Engineer: The target is a putative surface-exposed lipoprotein with an Ltp-like helix-turn-helix domain, from an unclassified Streptococcus. Its sequence, possibly a single domain, is: MLIFEGFNSDTAQYAINHLQADYKANALAKARDYRKYSNLSKTQIYDWLTSPSIDKFTKEEANYAIQHLGD

The starting antibody Fv is: VH: EVQLQESGPSLVKPSQTLSLTCSVTGVSVTPIGLNWIRKFPGNKFEYMGYISDSGSADYNPSLKSRISFTRDTSKNQFYLKLNSVTTEDTATYYCAIYLGGIWGAGTTVTVSS VL: DVVMTQSPVSLPVSLGDQASISCRSSQSLLDSNGGTWLHWFLQKPGQSPKLLIYKVSNRFSGVPDRFSGSGSGTDFTFKISRVEAEDLGVYFCFQETHWPLTFGGGTKLEIK

Computed backbone of the complex, before any changes:
Amino acid sequence: MLIFEGFNSDTAQYAINHLQADYKANALAKARDYRKYSNLSKTQIYDWLTSPSIDKFTKEEANYAIQHLGD
Amino acid sequence: EVQLQESGPSLVKPSQTLSLTCSVTGVSVTPIGLNWIRKFPGNKFEYMGYISDSGSADYNPSLKSRISFTRDTSKNQFYLKLNSVTTEDTATYYCAIYLGGIWGAGTTVTVSS
Amino acid sequence: DVVMTQSPVSLPVSLGDQASISCRSSQSLLDSNGGTWLHWFLQKPGQSPKLLIYKVSNRFSGVPDRFSGSGSGTDFTFKISRVEAEDLGVYFCFQETHWPLTFGGGTKLEIK
């Protein structure tokens, strides 16, 4: 709940944007490690990142990771 | 190849703390998280919980007051402690990674007076 | 906790037969993103568990194409199109959609 419920603050939005960027960077770092150490395909890495119980990255974060993973 | 191996005592007395180690070879544990699972007599599996690549842990609520997970990335090892064991904790304990794609061989622990 | 119910408990077959195993969950295994986190693994006597099928129907690396999975929501099926001797053991489903992960009770595949 929390920050988005009826609040309008440049400071709150800045904090949210920073946290979102951190989570995307975390997803990409994890994707790179999975590819380097586990030889998983991009599809498998996406699945591993988006596990609802384990890694729990959002679709947006996982997509960001896959898009920036390179070939 | 990636391999997991559980180790620890085969016999623990009731009320004591069970300590197990999962040793990982073939991959650095730094970027991976690890699952702990146990199998009771009679083919009943119980998921115990997960320790993430950051070292934070999530536990099965049924065990939350008694269990802790840690790791040592320099040794490529994960650790399980289960406090105040009873005979109902007699099981084969496994570690697993990659959503259960790779499991250790398991270590059998008997809790008996 | 989500209860996973497997049937049958024991499945005697002849070599070459099709085998079919049912797994039912007490709650839908569909997550908010459209994924369904129902998996199948095999444990042969004296061996580590081996993942066979993940996310309902995806074969894990190295798993022969005679193994398949299907289903949705709360009802799932695992099939072996032609049973071979190396397939004997106990098959388990487990779900990852809801915390904590929970397992079915197992189905023992054996030769009659």

How does it sit on the target?

Analyst: Numbering each chain sequentially, heavy Y98 and L99 and light Y54 and F60 gather around target W48. Light W37 lies across target D47, T50, S51 and P52, while heavy V27 and P31 rest against target Y37. Salt bridges join heavy D53 to target K30, heavy D58 to target K56, and light K55 to target D47. All structures and binding effects here are computed and would need confirming by experiment.

Engineer: How does light W99->N affect recognition of the target?

Analyst: Predicted recognition is essentially the same, so the starting design remains the baseline. The CDR-L3 tryptophan leans on target S53, whereas asparagine finds no lasting partner. Light E96 now packs against that serine, which may compensate.

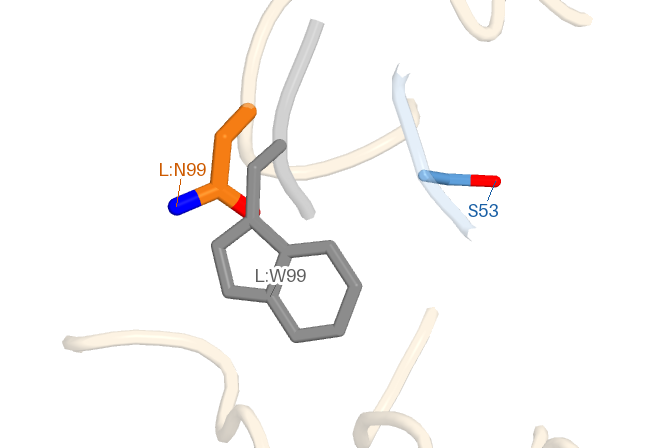
Light W99->N beside target S53, with the old side chain gray, the new one orange and target residues blue. Throughout, dashed lines are the polar contacts of just the one model drawn; the text follows the consensus of the predictions, so the two can differ.

Engineer: Imagine the baseline with heavy D53->P + light W37->F. How would affinity compare?

Analyst: It is predicted to be lower. Proline in CDR-H2 removes the charge that pairs with target K30, and phenylalanine offers a smaller ring to target D47 and T50 through P52. The variant cannot be placed reliably, and either substitution could be responsible.

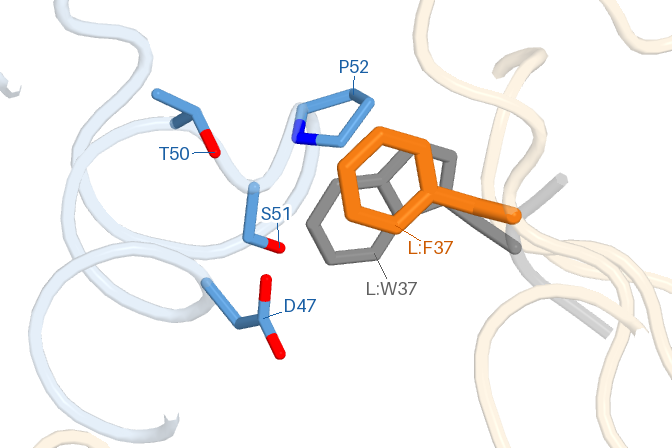
Light W37->F with target D47, T50, S51 and P52.

Engineer: Does light W37->N alone make a better binder than the baseline?

Analyst: No, it is predicted to be a poorer one. Although it belongs to the framework, this tryptophan covers target D47 and the loop beyond it. The new arrangement is uncertain, but a small polar amide probably cannot replace that broad surface.

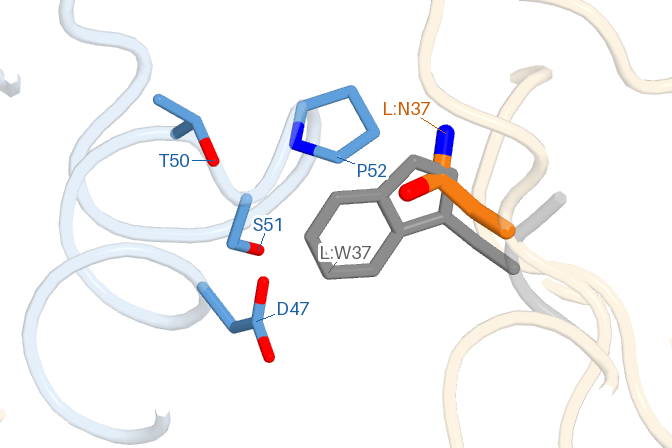
Light W37->N with target D47, T50, S51 and P52.

Engineer: Is light F60->W + light L101->T expected to enhance or reduce affinity?

Analyst: It is expected to do neither, and the baseline stays. Light F60, in the framework, meets target W48, while light L101 in CDR-L3 only grazes target S53. Keeping an aromatic ring and altering a marginal contact may be tolerable, though there is no dependable structure to support that reading.

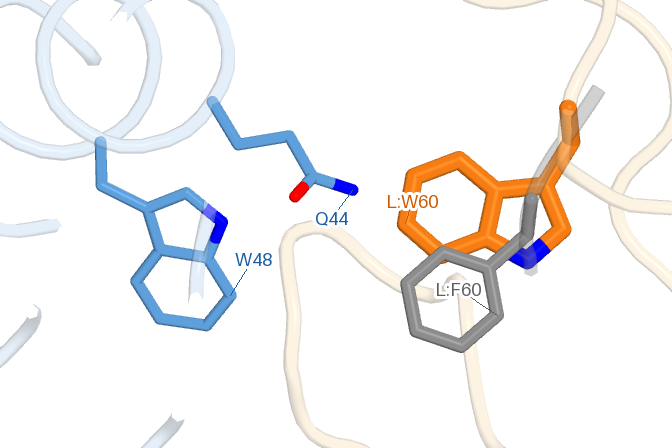
Light F60->W with target Q44 and W48.

Engineer: Is heavy I32->F an upgrade?

Analyst: Yes, a predicted upgrade, and it becomes the baseline. The CDR-H1 isoleucine has no consistent contact, but phenylalanine reaches target Y34 and W48, plausibly filling space against their rings. Heavy P31 gains a backbone hydrogen bond to target K30, and light N33 gains contacts with target F57 and T58. Some packing goes, including heavy V27 on target Y37 and light Y54 on target W48.

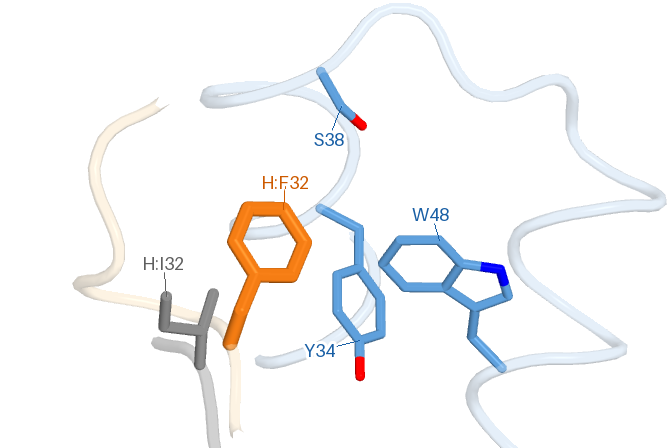
Heavy I32->F with target Y34, S38 and W48.

Engineer: What does light N33->D + light W37->N do to recognition?

Analyst: Predicted recognition suffers badly. In the baseline, light N33 of CDR-L1 hydrogen-bonds to the backbone of target F57 and K59. Aspartate lacks the amide's hydrogen-bond donor, and the other substitution removes the tryptophan platform. No trustworthy pose emerges, and the share of each is unknown.

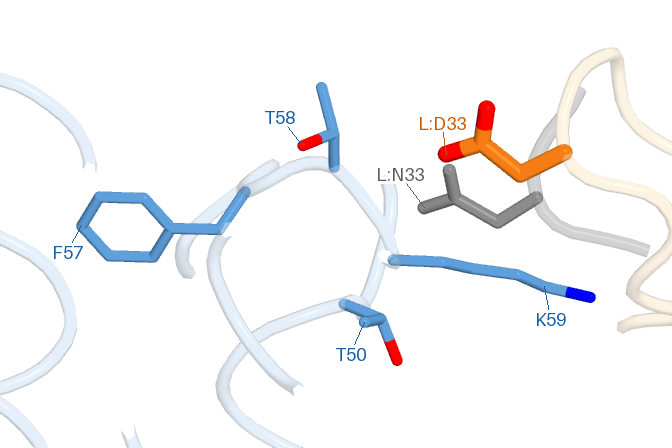
Light N33->D with target T50, F57, T58 and K59.

Engineer: Suppose only heavy L99->E differs from the baseline. Where does affinity land?

Analyst: Below the baseline, by the prediction. With heavy F32 present, this CDR-H3 leucine no longer holds a steady contact, whereas glutamate packs against target W48 and I54. Placing a carboxylate against those hydrophobic side chains probably costs more in lost hydration than the contact returns.

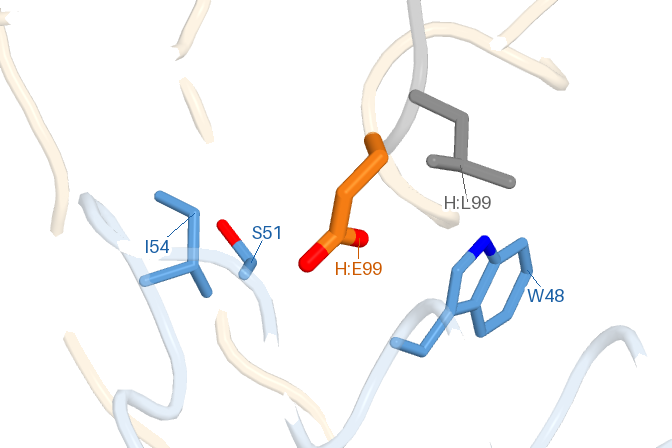
Heavy L99->E with target W48, S51 and I54.

Engineer: Is the light N33->S variant a better binder than the baseline?

Analyst: No, it is modelled as poorer. Asparagine bonds to the target backbone at F57 and K59 and nestles against target T58 and K59. Serine can also hydrogen-bond but may be too short here. Its placement is unresolved.

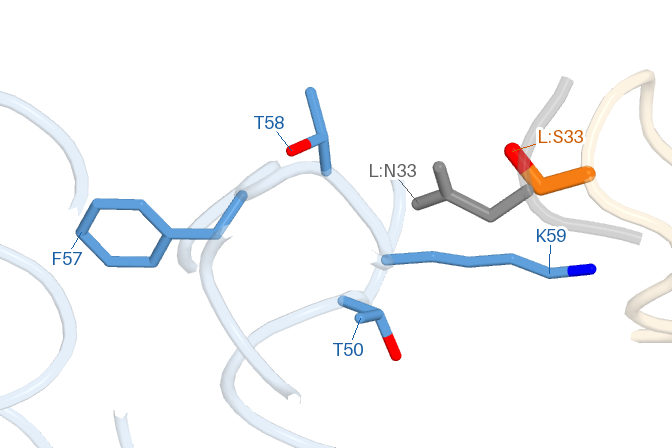
Light N33->S with target T50, F57, T58 and K59.

Engineer: Should heavy F32->L be affinity-enhancing or affinity-reducing?

Analyst: It is expected to be strongly reducing. The ring that meets target Y34 and W48 is gone, and no clear binding mode remains. Since both leucine and isoleucine fall short of phenylalanine, the site seems to need aromatic shape and reach beyond simple hydrophobicity.

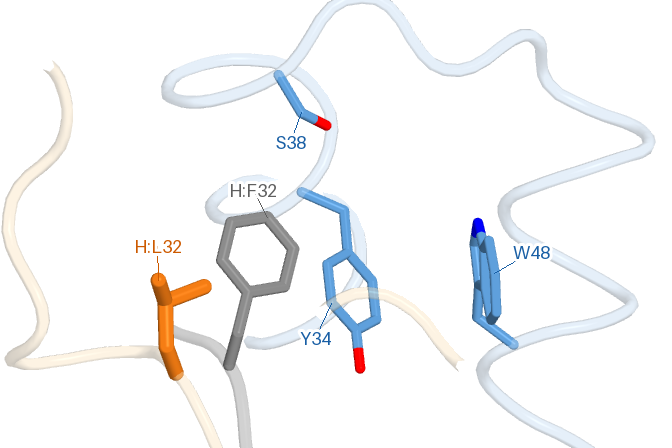
Heavy F32->L with target Y34, S38 and W48.

Engineer: Does heavy P31->M count as an upgrade?

Analyst: No, it is a large predicted downgrade. This CDR-H1 proline sits against target Y37 and makes a backbone hydrogen bond to target K30. Its rigidity may hold the loop, including heavy F32, in a shape that flexible methionine cannot maintain, though the variant's geometry is uncertain.

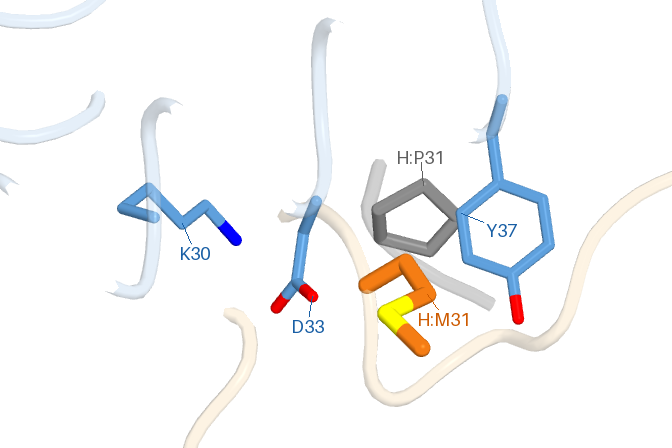
Heavy P31->M with target K30, D33 and Y37.

Engineer: How is recognition affected by light W37->T?

Analyst: It falls sharply in the prediction. Threonine is small and branched, and probably leaves much of the target stretch from D47 to P52 uncovered. There is no reliable structure, but this reading also fits asparagine at the same position.

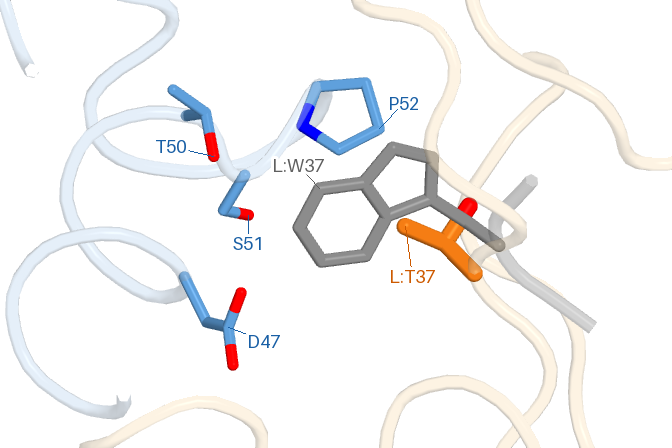
Light W37->T with target D47, T50, S51 and P52.

Engineer: Picture the baseline with just heavy D58->I. How does affinity compare?

Analyst: Computed affinity is far lower. The CDR-H2 aspartate forms a salt bridge with target K56, and isoleucine has no charge to offer that lysine. Losing the pair is the likely cause, although the altered complex is poorly defined.

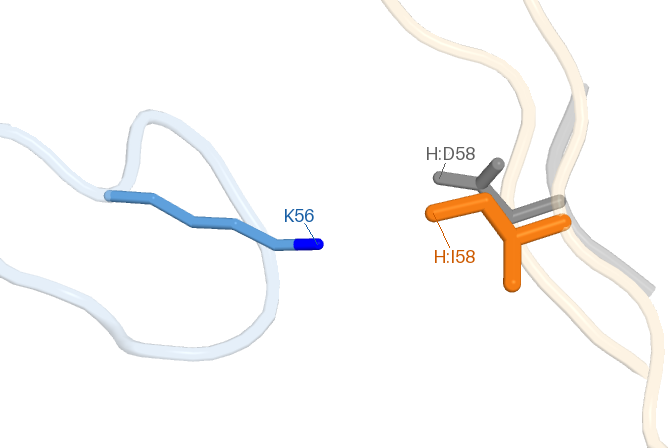
Heavy D58->I with target K56.

Engineer: Would light D31->E give a better binder?

Analyst: No, a poorer one is predicted. This CDR-L1 aspartate only brushes target T50 and P52, and glutamate keeps the charge while adding length. With no settled pose for the variant, the contacts do not explain the loss.

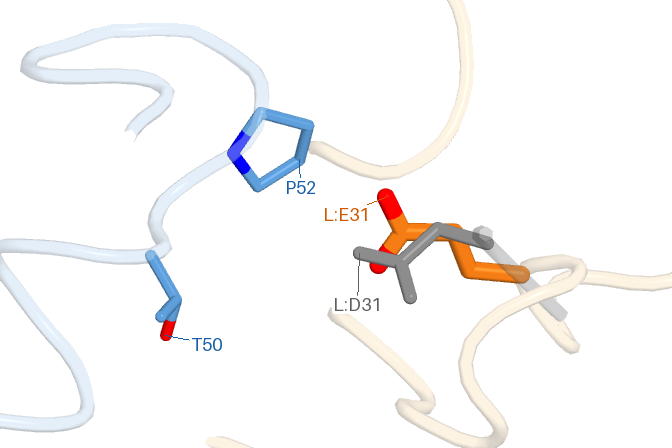
Light D31->E with target T50 and P52.

Engineer: Is heavy Y98->F + heavy L99->P expected to raise or lower affinity?

Analyst: It is expected to raise it, and both join heavy F32 in the baseline. In CDR-H3, tyrosine contacts target W48 and I54, while phenylalanine keeps only W48. Proline reaches target Y34 and W48, where leucine has no stable contact. Light W37 also gains target W48, though the hydrogen bonds from heavy P31 to target K30 and light N33 to target F57 go. A stiffer, less polar loop may suit this aromatic patch, but neither substitution can be credited alone.

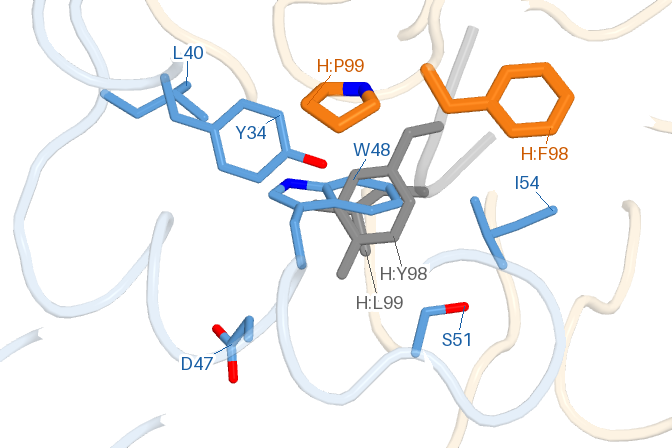
Heavy Y98->F + heavy L99->P with target Y34, L40, D47, W48, S51 and I54.

Engineer: Is heavy D53->L an upgrade?

Analyst: More of a sidegrade in the prediction, so it is not kept. The salt bridge to target K30 disappears, and leucine makes no lasting contact in its place. That bridge apparently contributes little, perhaps because water readily accommodates the lysine.

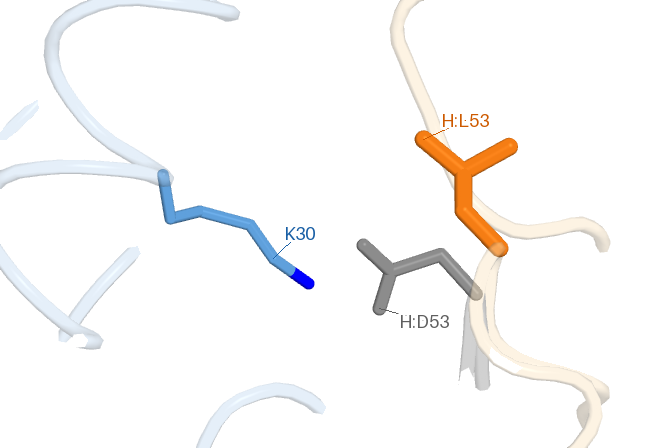
Heavy D53->L with target K30.

Engineer: What effect does heavy G100->L have on recognition?

Analyst: Predicted recognition improves, and this becomes the baseline. The CDR-H3 glycine has no regular partner, and leucine merely skims target S38, so the benefit may be indirect, through loop shape. Heavy F98 and P99 both gain target I54, and heavy P31 recovers its backbone bond to target K30. Against that, heavy P99 leaves target Y34, heavy F32 leaves target Y37, and light N33 loses its hydrogen bond to target K59.

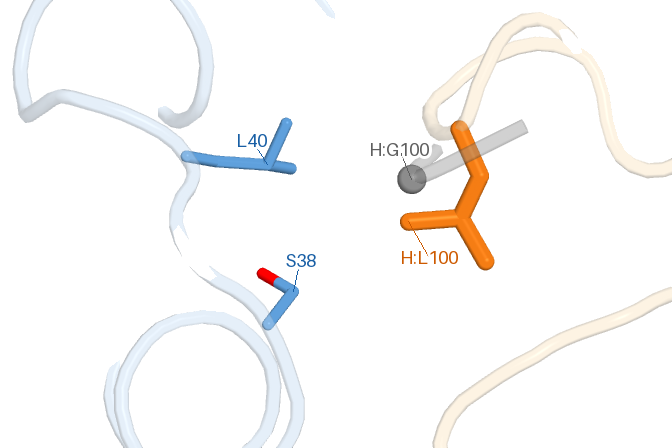
Heavy G100->L with target S38 and L40.

Engineer: Imagine heavy F98->D on that baseline. How would affinity compare?

Analyst: It is predicted to be much lower. Aspartate still touches target W48, but both it and heavy P99 lose target I54. New contacts elsewhere, such as heavy P99 on target Y34, do not make up for it. As with glutamate at the neighbouring position, a charge seems ill suited to this hydrophobic patch.

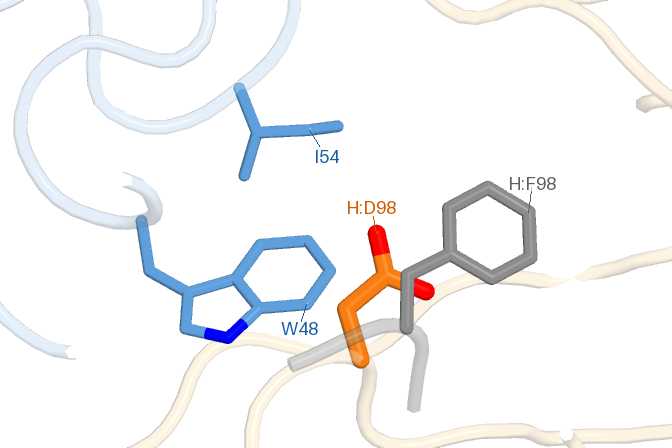
Heavy F98->D with target W48 and I54.

Engineer: Which design comes out best overall?

Analyst: The one predicted to bind best, and far better than the start, is: VH: EVQLQESGPSLVKPSQTLSLTCSVTGVSVTPFGLNWIRKFPGNKFEYMGYISDSGSADYNPSLKSRISFTRDTSKNQFYLKLNSVTTEDTATYYCAIFPLGIWGAGTTVTVSS VL: DVVMTQSPVSLPVSLGDQASISCRSSQSLLDSNGGTWLHWFLQKPGQSPKLLIYKVSNRFSGVPDRFSGSGSGTDFTFKISRVEAEDLGVYFCFQETHWPLTFGGGTKLEIK

It carries heavy I32->F + heavy Y98->F + heavy L99->P + heavy G100->L with an unchanged light chain, and its interface is modelled with confidence.

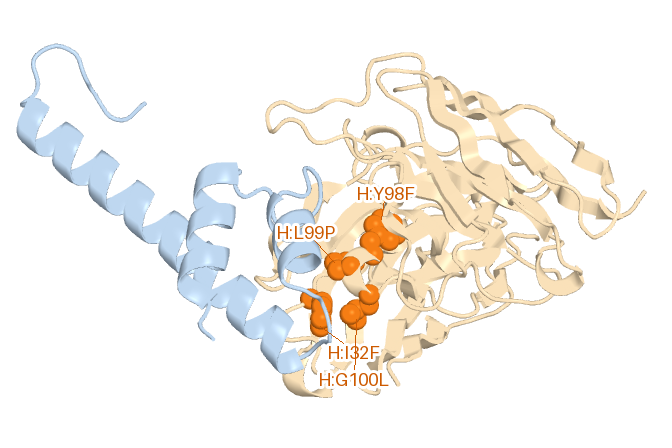
The whole final complex, with the target pale blue, the binder pale orange and side chains that differ from the start as orange spheres.

Engineer: What does this target want from a binder?

Analyst: The predictions favor nonpolar rings against target Y34, W48 and I54. That means phenylalanine at heavy 32 and the phenylalanine-proline pair at heavy 98 and 99, with leucine at heavy 100 possibly shaping the loop. Around that core, they favor tryptophan at light 37 across the target stretch from D47 to P52, proline at heavy 31 against target Y37, aspartate at heavy 58 for target K56, and asparagine at light 33 beside target K59.

They disfavor acidic side chains at heavy 98 or 99, leucine or isoleucine at heavy 32, small polar residues at light 37, and lengthening light D31 to glutamate. Light W99 and heavy D53 each tolerate the single substitution tried, so a visible contact, even a salt bridge, does not by itself show that a position carries the interface.